# Designing a nanobody against a DUF4878 protein

An isoleucine ended the target chain, exposing both a hydrophobic side chain and backbone oxygens between a helical face and the edge of a strand. This site belonged to a DUF4878 domain-containing protein from Methanofollis fontis, possibly represented here by a single domain, and the binder was a 117-residue nanobody. All structures and outcomes below were computed, and none was measured.

Target sequence: MNEDAIWDLLSADAQSKESKDSIYNTIYGIYSQGTKPYDYEITNIDETGAKAIVYVSIKSKVQGYKITSDLEVPFVFEDETWKIDDFVVLI

Starting nanobody: QVQLQESGGGLVQPGGSLRLSCAASGSISNFVRMGWYRQAPGKQRELVAAINIGGNTMYADSVKGRFTISRDNAKNTVYLQMNSLKPEDTAVYYCTAYDFRSGVLYWGQGTQVTVSS

Folding the sequences together gives this model.
């Protein structure tokens, strides 16, 4: 189940701000139907100590048209791996 | 509750510019994404542009490079600067806001943009 895997990718701080139900609602809400990613590019990475911001450009197909999303994804290094430090910025 | 008020639509010649505004009021603290959809007669509604609370943007490829979305958090207002307008941009433009906690997508009543000689 992709929801549990996504939860485990979140930092402790990001988990404290969200619930699994909120994440599940987002996965199965308006953004999961009809939007199909087909390409991405990491355009920059700003890393400072145990924190990083990864800049990603994502190309997606929607019924009848294409979109480009430009994301700044915050990461923190914890528990010996990089975790996503804020979920709401991805939506 | 939540109200979205669009403004700035109208009639403009090809190559011209318009700036749309959408002011949000009510219970808006959980808005993580605001943006614009458009619908032309006989066509499906499509996303034009969106901006989330972190400043991340999304554009339909048909408008990228010509339209710019921005957000003023102090005024709870989202703007769409529309440059190099084409007749194909003629549509009703709807402001939207997504409330992450409730899962509700809010819609404005729409504003007409007409690009014609």
């Amino acid at each position: 189940m992709n929801e549990d895997a996504i939860w485990d990718l979140l930092s402790a701080d990001a988990q404290s701000k969200e619930s699994k139900d909120s994440i599940y609602n987002t996965i199965y809400g308006i953004y999961s139907q009809g939007t199909k990613p087909y390409d991405y590019e990491i355009t920059n990475i700003d890393e400072t100590g145990a924190k990083a911001i990864v800049y990603v450009s994502i190309k997606s197909k929607v019924q009848g048209y294409k979109i480009t999303s430009d994301l700044e994804v915050p990461f923190v290094f914890e528990d010996e791996t990089w975790k996503i430090d804020d979920f709401v910025v991805l939506i | 509750q939540v109200q979205l008020q669009e403004s700035g639509g109208g009639l403009v010649q090809p190559g011209g510019s318009l700036r749309l505004s959408c002011a949000a009021s009510g219970s808006i603290s959980n808005f993580v994404r605001m943006g614009w959809y458009r619908q032309a007669p006989g066509k499906q509604r499509e996303l034009v542009a969106a901006i989330n609370i972190g400043g991340n943007t999304m554009y339909a490829d048909s408008v990228k490079g010509r339209f710019t979305i921005s957000r003023d958090n102090a005024k709870n207002t989202v703007y769409l600067q529309m440059n190099s307008l084409k007749p194909e941009d003629t549509a009703v433009y709807y402001c939207t806001a997504y409330d992450f906690r409730s899962g509700v997508l809010y819609w404005g009543q729409g504003t007409q943009v007409t690009v014609s000689s």

Residues were numbered sequentially along each chain, without an antibody numbering scheme. At the start, the binder's V32, R33 and F100 lay against that terminal isoleucine, I91. The binder's CDR2 loop and adjoining framework paired backbone to backbone with target K66, T68 and D70, while its CDR3 loop faced the helices. Each variant was made from, and compared with, the best design so far, called the reference.

## The helical face and the strand edge

Variant 1 changed Y to F at position 98 and R to A at position 101, both in CDR3. The tyrosine had grazed target T26 and I91, and the arginine had formed a salt bridge with target E18. The variant was predicted to bind far more weakly. No reliable pose emerged; losing the charge pair was a plausible cause, but the edits were not separated.

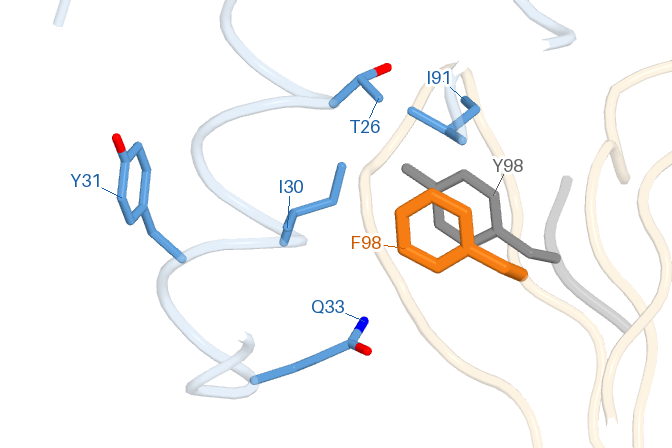
Y to F at position 98 near target T26 and I91, with the old side chain gray, the new one orange and target residues blue. Dashes in these pictures mark polar contacts in a single prediction; a bond that most other predictions lack is treated as absent in the text.

Variant 2 changed G to R at position 54 and T to K at position 57 in CDR2. The glycine had only brushed target V89, while the threonine's backbone had hydrogen-bonded to that of target D70. Predicted binding was tighter, and this variant became the reference. R54 formed a salt bridge with target D86 and lay against V88 and V89, while K57 kept the backbone bond. Arginine's long stem and charged tip seemed suited to valines beside an aspartate, though either edit could have contributed.

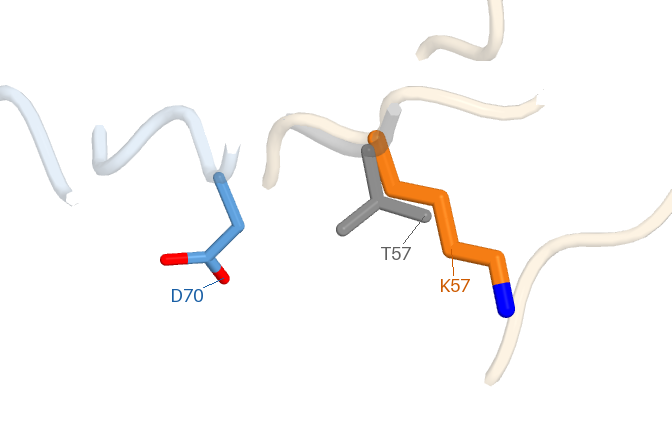
T to K at position 57, beside target D70.

Variant 3 changed N to Y at position 56 and Y to L at position 59. N56 had rested on target L71 and hydrogen-bonded to the backbone of E72 and V89; Y59 had paired with the backbone of target T68. The variant was predicted to bind much more weakly. L59 preserved its pairing, and Y56 touched the same target residues and bonded to E72, but the asparagine's backbone bonds were gone. A bulky ring probably could not replace the small amide, although position 59 may also have mattered.

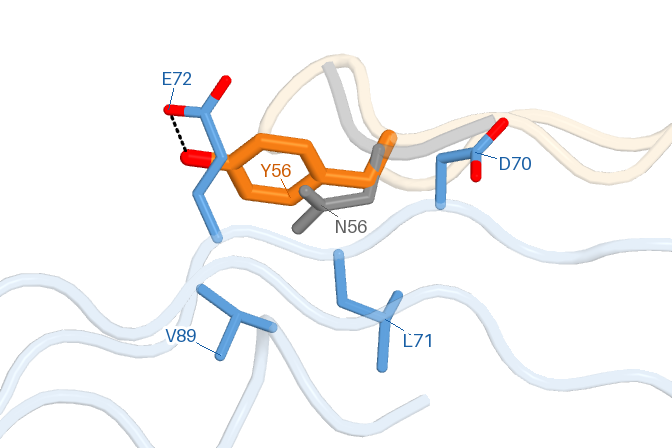
N to Y at position 56, among target L71, E72 and V89.

Variant 4 changed N to V at position 56, the same backbone-bonding asparagine, and M to S at position 58, which had lain against target S69. Much weaker binding was again predicted. S58 gained a hydrogen bond to S69, and V56 still touched target L71 and V89, but valine had no polar group to bond with their neighborhood's backbone. This added to the suspicion that position 56 needed more than surface contact.

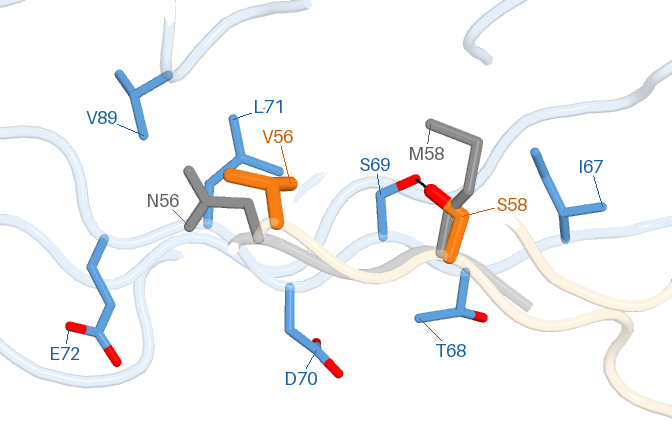
N to V at position 56 and M to S at position 58, along target S69, L71, E72 and V89.

## Around I91 and the neighboring helix

Variant 5 changed R to F at position 33 in CDR1 and K to A at position 57. In the reference, R33 had only skimmed target I30 and I91, and K57 had paired with the backbone of target D70. The variant was expected to bind far more weakly. Its placement was uncertain, so contacts could not explain the loss, though both edits removed positive charge facing an acidic target.

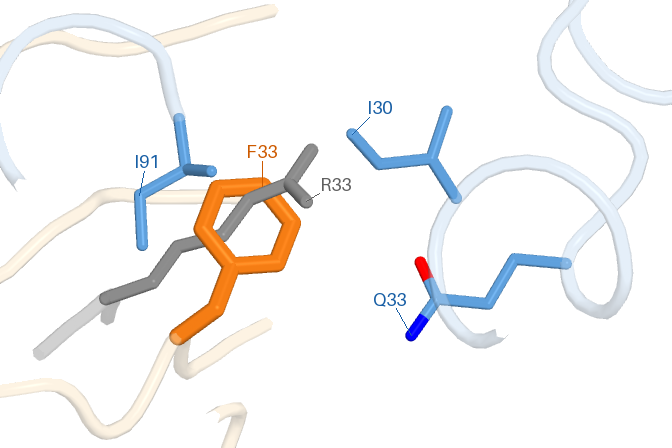
R to F at position 33, near target I30, Q33 and I91.

Variant 6 changed only R to Y at position 33, replacing the same lightly engaged arginine. It was predicted to bind more weakly. Y33 nevertheless leaned on target I91 and hydrogen-bonded to its backbone, while binder N52 traded a backbone bond with target V89 for one with V88. The extra contacts did not account for the outcome; arginine's charge or flexibility may have mattered more.

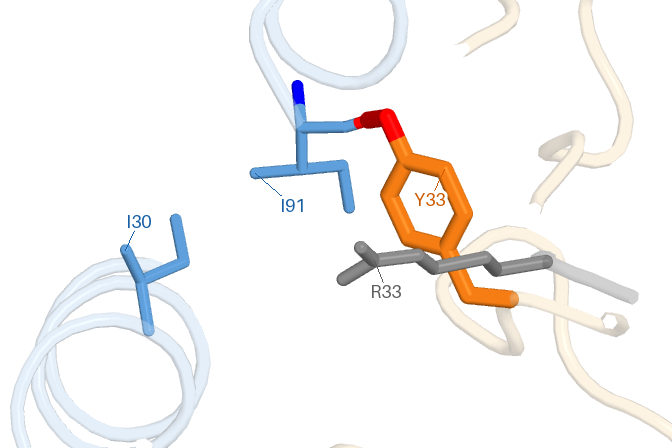
R to Y at position 33, beside target I30 and I91.

Variant 7 changed G to N at position 103, a CDR3 residue with no persistent target contact. It was predicted to bind more tightly and became the reference. N103 only grazed target N25 and G29, but binder F31 now rested on target E18, F87 and I91, while binder V32 drew back from I91. The benefit may have been indirect, with the less flexible residue steadying the loops.

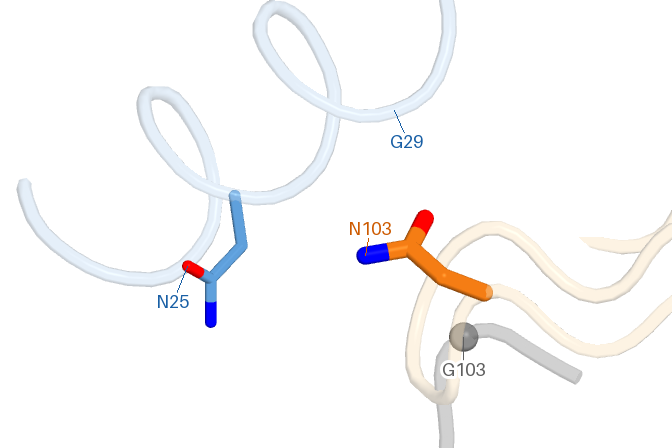
G to N at position 103, near target N25 and G29.

Variant 8 changed Y to P at position 98 and R to S at position 101. Y98 had been lying against target Q33, whereas R101 by now only brushed target E18 and S22. Predicted binding was weaker. P98 scarcely reached Q33, S101 made no lasting contact, and binder F31 lost its recently acquired contacts. Shorter side chains and proline's backbone constraint may have unsettled this face.

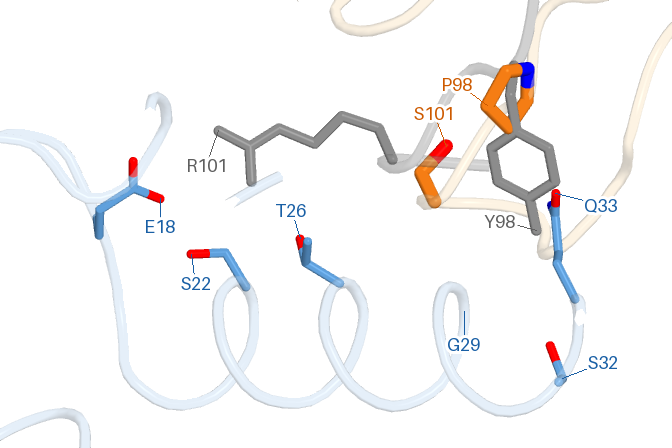
Y to P at position 98 and R to S at position 101, facing target E18, S22 and Q33.

## CDR2 beside D86, V88 and V89

Variant 9 changed V to L at position 32 and R to H at position 54. V32 had been in marginal contact with target I91; R54 had paired with target D86 and covered V88 and V89. The variant was predicted to bind more weakly. L32 found no regular partner, and H54 kept the valine contacts without the salt bridge. Histidine, shorter and usually neutral, was probably a poor partner for the aspartate.

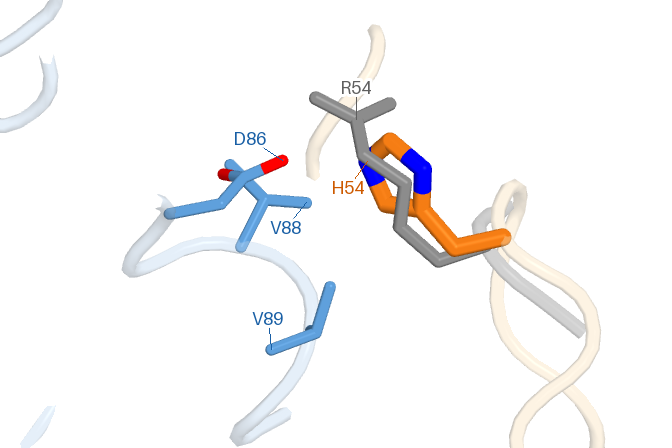
R to H at position 54, beside target D86, V88 and V89.

Variant 10 changed I to F at position 53, which had grazed target V88, and R to W at position 54, the partner of target D86. The prediction was for far weaker binding. F53 had no stable contact, W54 retained only V89, and binder N52 lost its bond to the backbone of target V88. Added aromatic bulk apparently did not make up for the lost polar interactions.

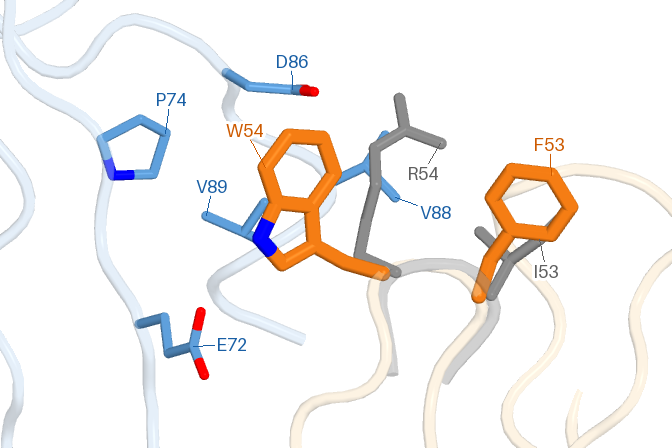
I to F at position 53 and R to W at position 54, near target D86, V88 and V89.

Variant 11 changed R to V at position 54, replacing the residue that spanned target D86, V88 and V89, and Y to R at position 98, which had touched target Q33. It was expected to bind more weakly. R98 still reached Q33, but V54 contacted only V89, and binder N52 lost its backbone bond to that residue. The missing salt bridge was again a likely contributor.

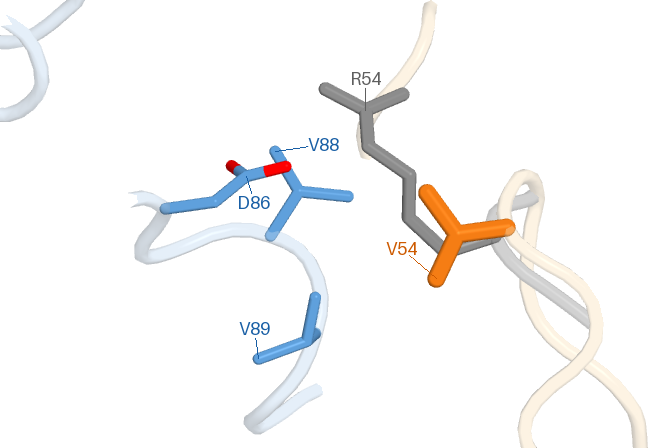
R to V at position 54, beside target D86, V88 and V89.

Variant 12 changed R to L at position 54 alone, where arginine had met target D86 and both valines. Binding was predicted to be much weaker. L54 still lay against V88 and V89 but could not form the salt bridge. This isolated edit gave the clearest evidence that hydrophobic contact was insufficient here and that the charge pair probably mattered.

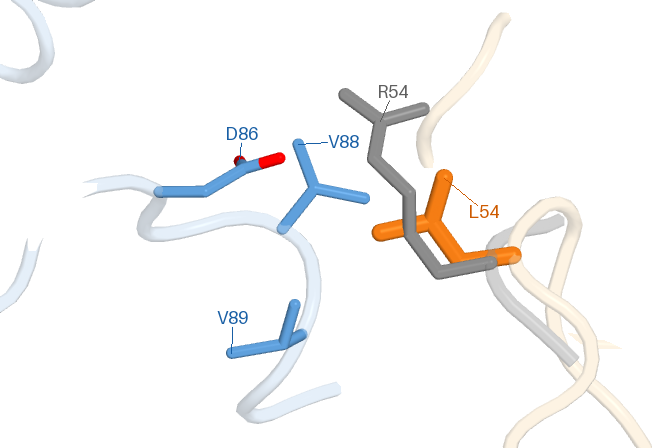
R to L at position 54, beside target D86, V88 and V89.

Variant 13 changed N to V at position 56 and Y to F at position 59. N56 had bonded to the backbone of target E72 and V89, and Y59 to that of target T68. The variant was predicted to bind far more weakly, and no dependable pose was found. Since position 59 lost only a hydroxyl, removal of the amide at 56 seemed the likelier cause.

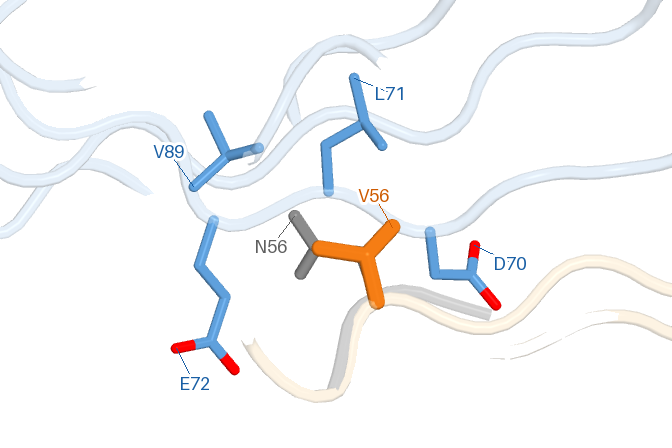
N to V at position 56, near target L71, E72 and V89.

Variant 14 changed N to L at position 52 and I to Y at position 53. N52 had hydrogen-bonded to the backbone of target V88, V89 and I91, while I53 had just reached V88. Far weaker binding was predicted. The complex could not be modelled with confidence. Leucine resembled asparagine in size but could not supply its bonds, and the tyrosine may also have crowded the loop.

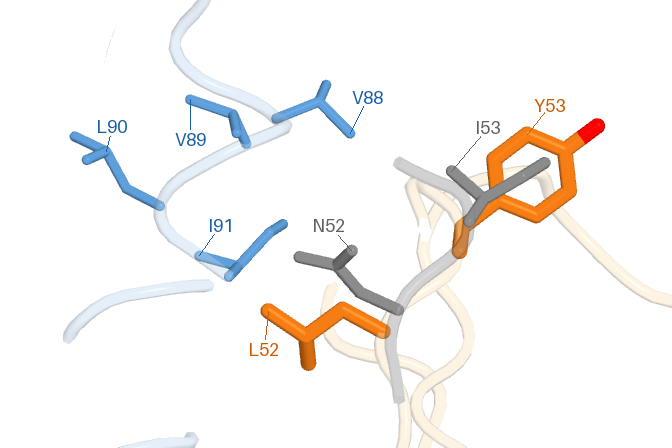
N to L at position 52 and I to Y at position 53, along target V88 to I91.

Variant 15 changed R to S at position 54 and N to Y at position 56, replacing the partners of target D86 and of the E72 and V89 backbone. It too was expected to bind much more weakly. No convincing pose resulted, consistent with the loss of both polar anchors, though their shares could not be distinguished.

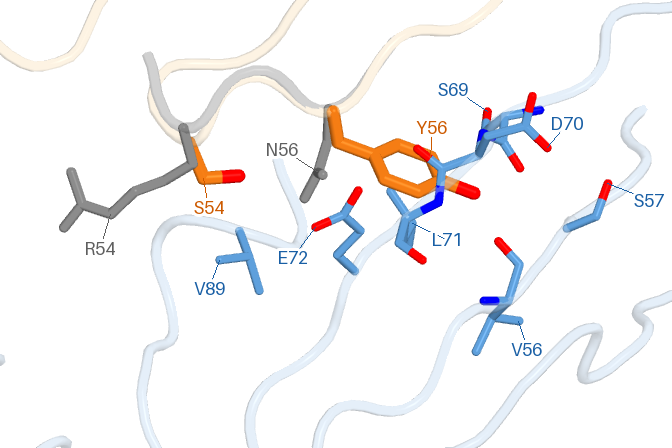
R to S at position 54 and N to Y at position 56, laid onto the earlier design's pose near target D70, L71, E72 and V89.

## The rims of the interface

Variant 16 changed N to R at position 30 in CDR1 and Y to R at position 59. N30 had rested on target V88, and Y59 had paired with the backbone of target T68. The variant was predicted to bind more tightly and became the reference. Both arginines kept those contacts. R30 added a salt bridge with target E18 and a bond to the backbone of K17, while R59 added a salt bridge with target D70. Charge complementarity probably helped, though neither edit was tested alone.

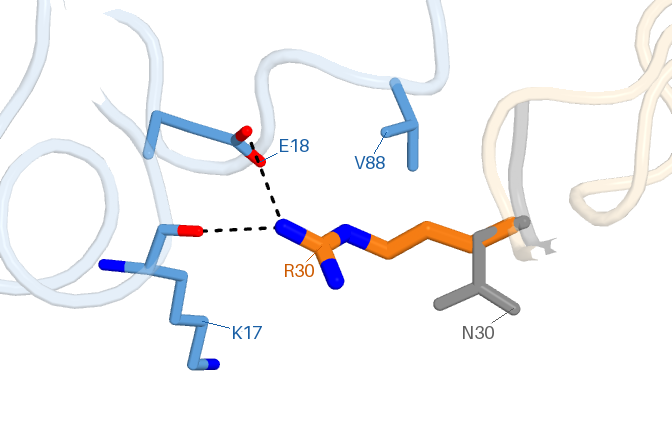
N to R at position 30, beside target K17, E18 and V88.

Variant 17 changed M to A at position 58, where methionine had lain against target I67. Predicted binding was about the same, and the reference was retained. A58 touched target S69 instead, suggesting that the long side chain was dispensable.

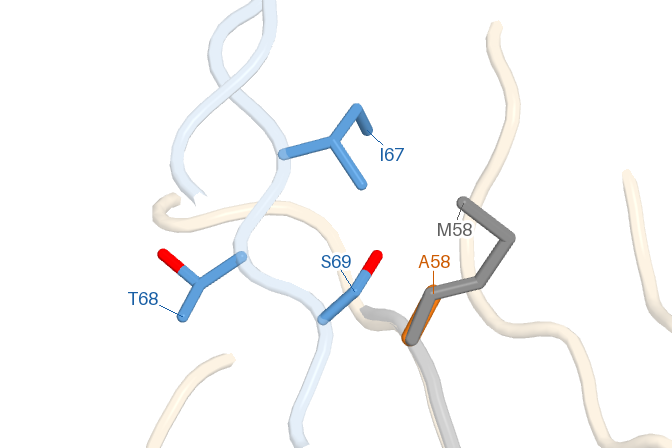
M to A at position 58, beside target I67, T68 and S69.

Variant 18 changed Y to F at position 98, whose ring had rested on target G29 and Q33. Predicted binding was essentially unchanged, so the reference stayed. F98 kept both contacts, implying that the hydroxyl added little. This pointed toward position 101 as the cause of the loss in variant 1, although the surrounding sequence and contacts had since changed.

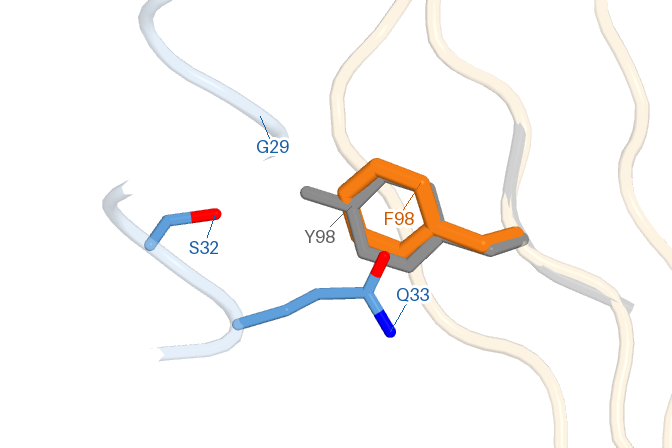
Y to F at position 98, against target G29, S32 and Q33.

## What the target favored

The best design was variant 16, which carried R30, R54, K57, R59 and N103. It was predicted to bind far more tightly than the starting nanobody, and its interface was modelled with confidence.

Final nanobody: QVQLQESGGGLVQPGGSLRLSCAASGSISRFVRMGWYRQAPGKQRELVAAINIRGNKMRADSVKGRFTISRDNAKNTVYLQMNSLKPEDTAVYYCTAYDFRSNVLYWGQGTQVTVSS

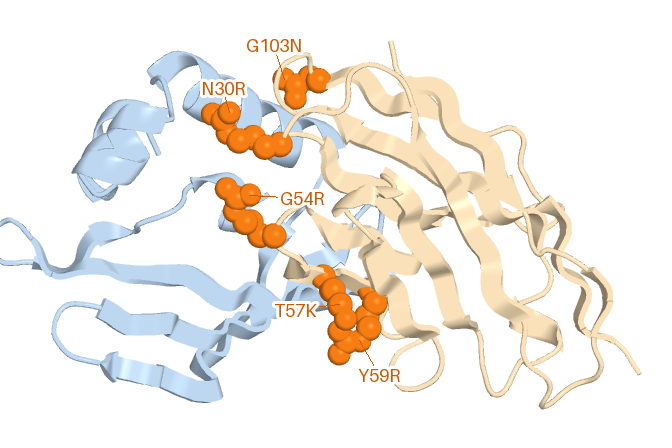
The whole final complex, with the target pale blue, the binder pale orange and the side chains that differ from the start as orange spheres.

The predictions favored long, positive side chains facing the target's acids. The evidence was strongest for binder R54 against target D86; binder R30 and R59, opposite target E18 and D70, were supported as a pair. They also favored small amides at binder positions 52 and 56, bonding to the target backbone at V88, V89, I91 and E72, although these positions were only ever edited alongside others.

Binder positions 57, 59 and 61 held the target's strand edge through their backbones, and the aromatic F31 and F100, never edited, covered target I91 and nearby helical residues. Asparagine was preferred to glycine at binder position 103, where it finally bonded to the backbone of target N25. Position 58 tolerated alanine, and position 98 accepted either tyrosine or phenylalanine.

The predictions argued against aromatic replacements for binder R33, against shortening R101 without further testing, and above all against trading the polar side chains at 52, 54 and 56 for hydrophobic or bulky ones, even where surface contact survived.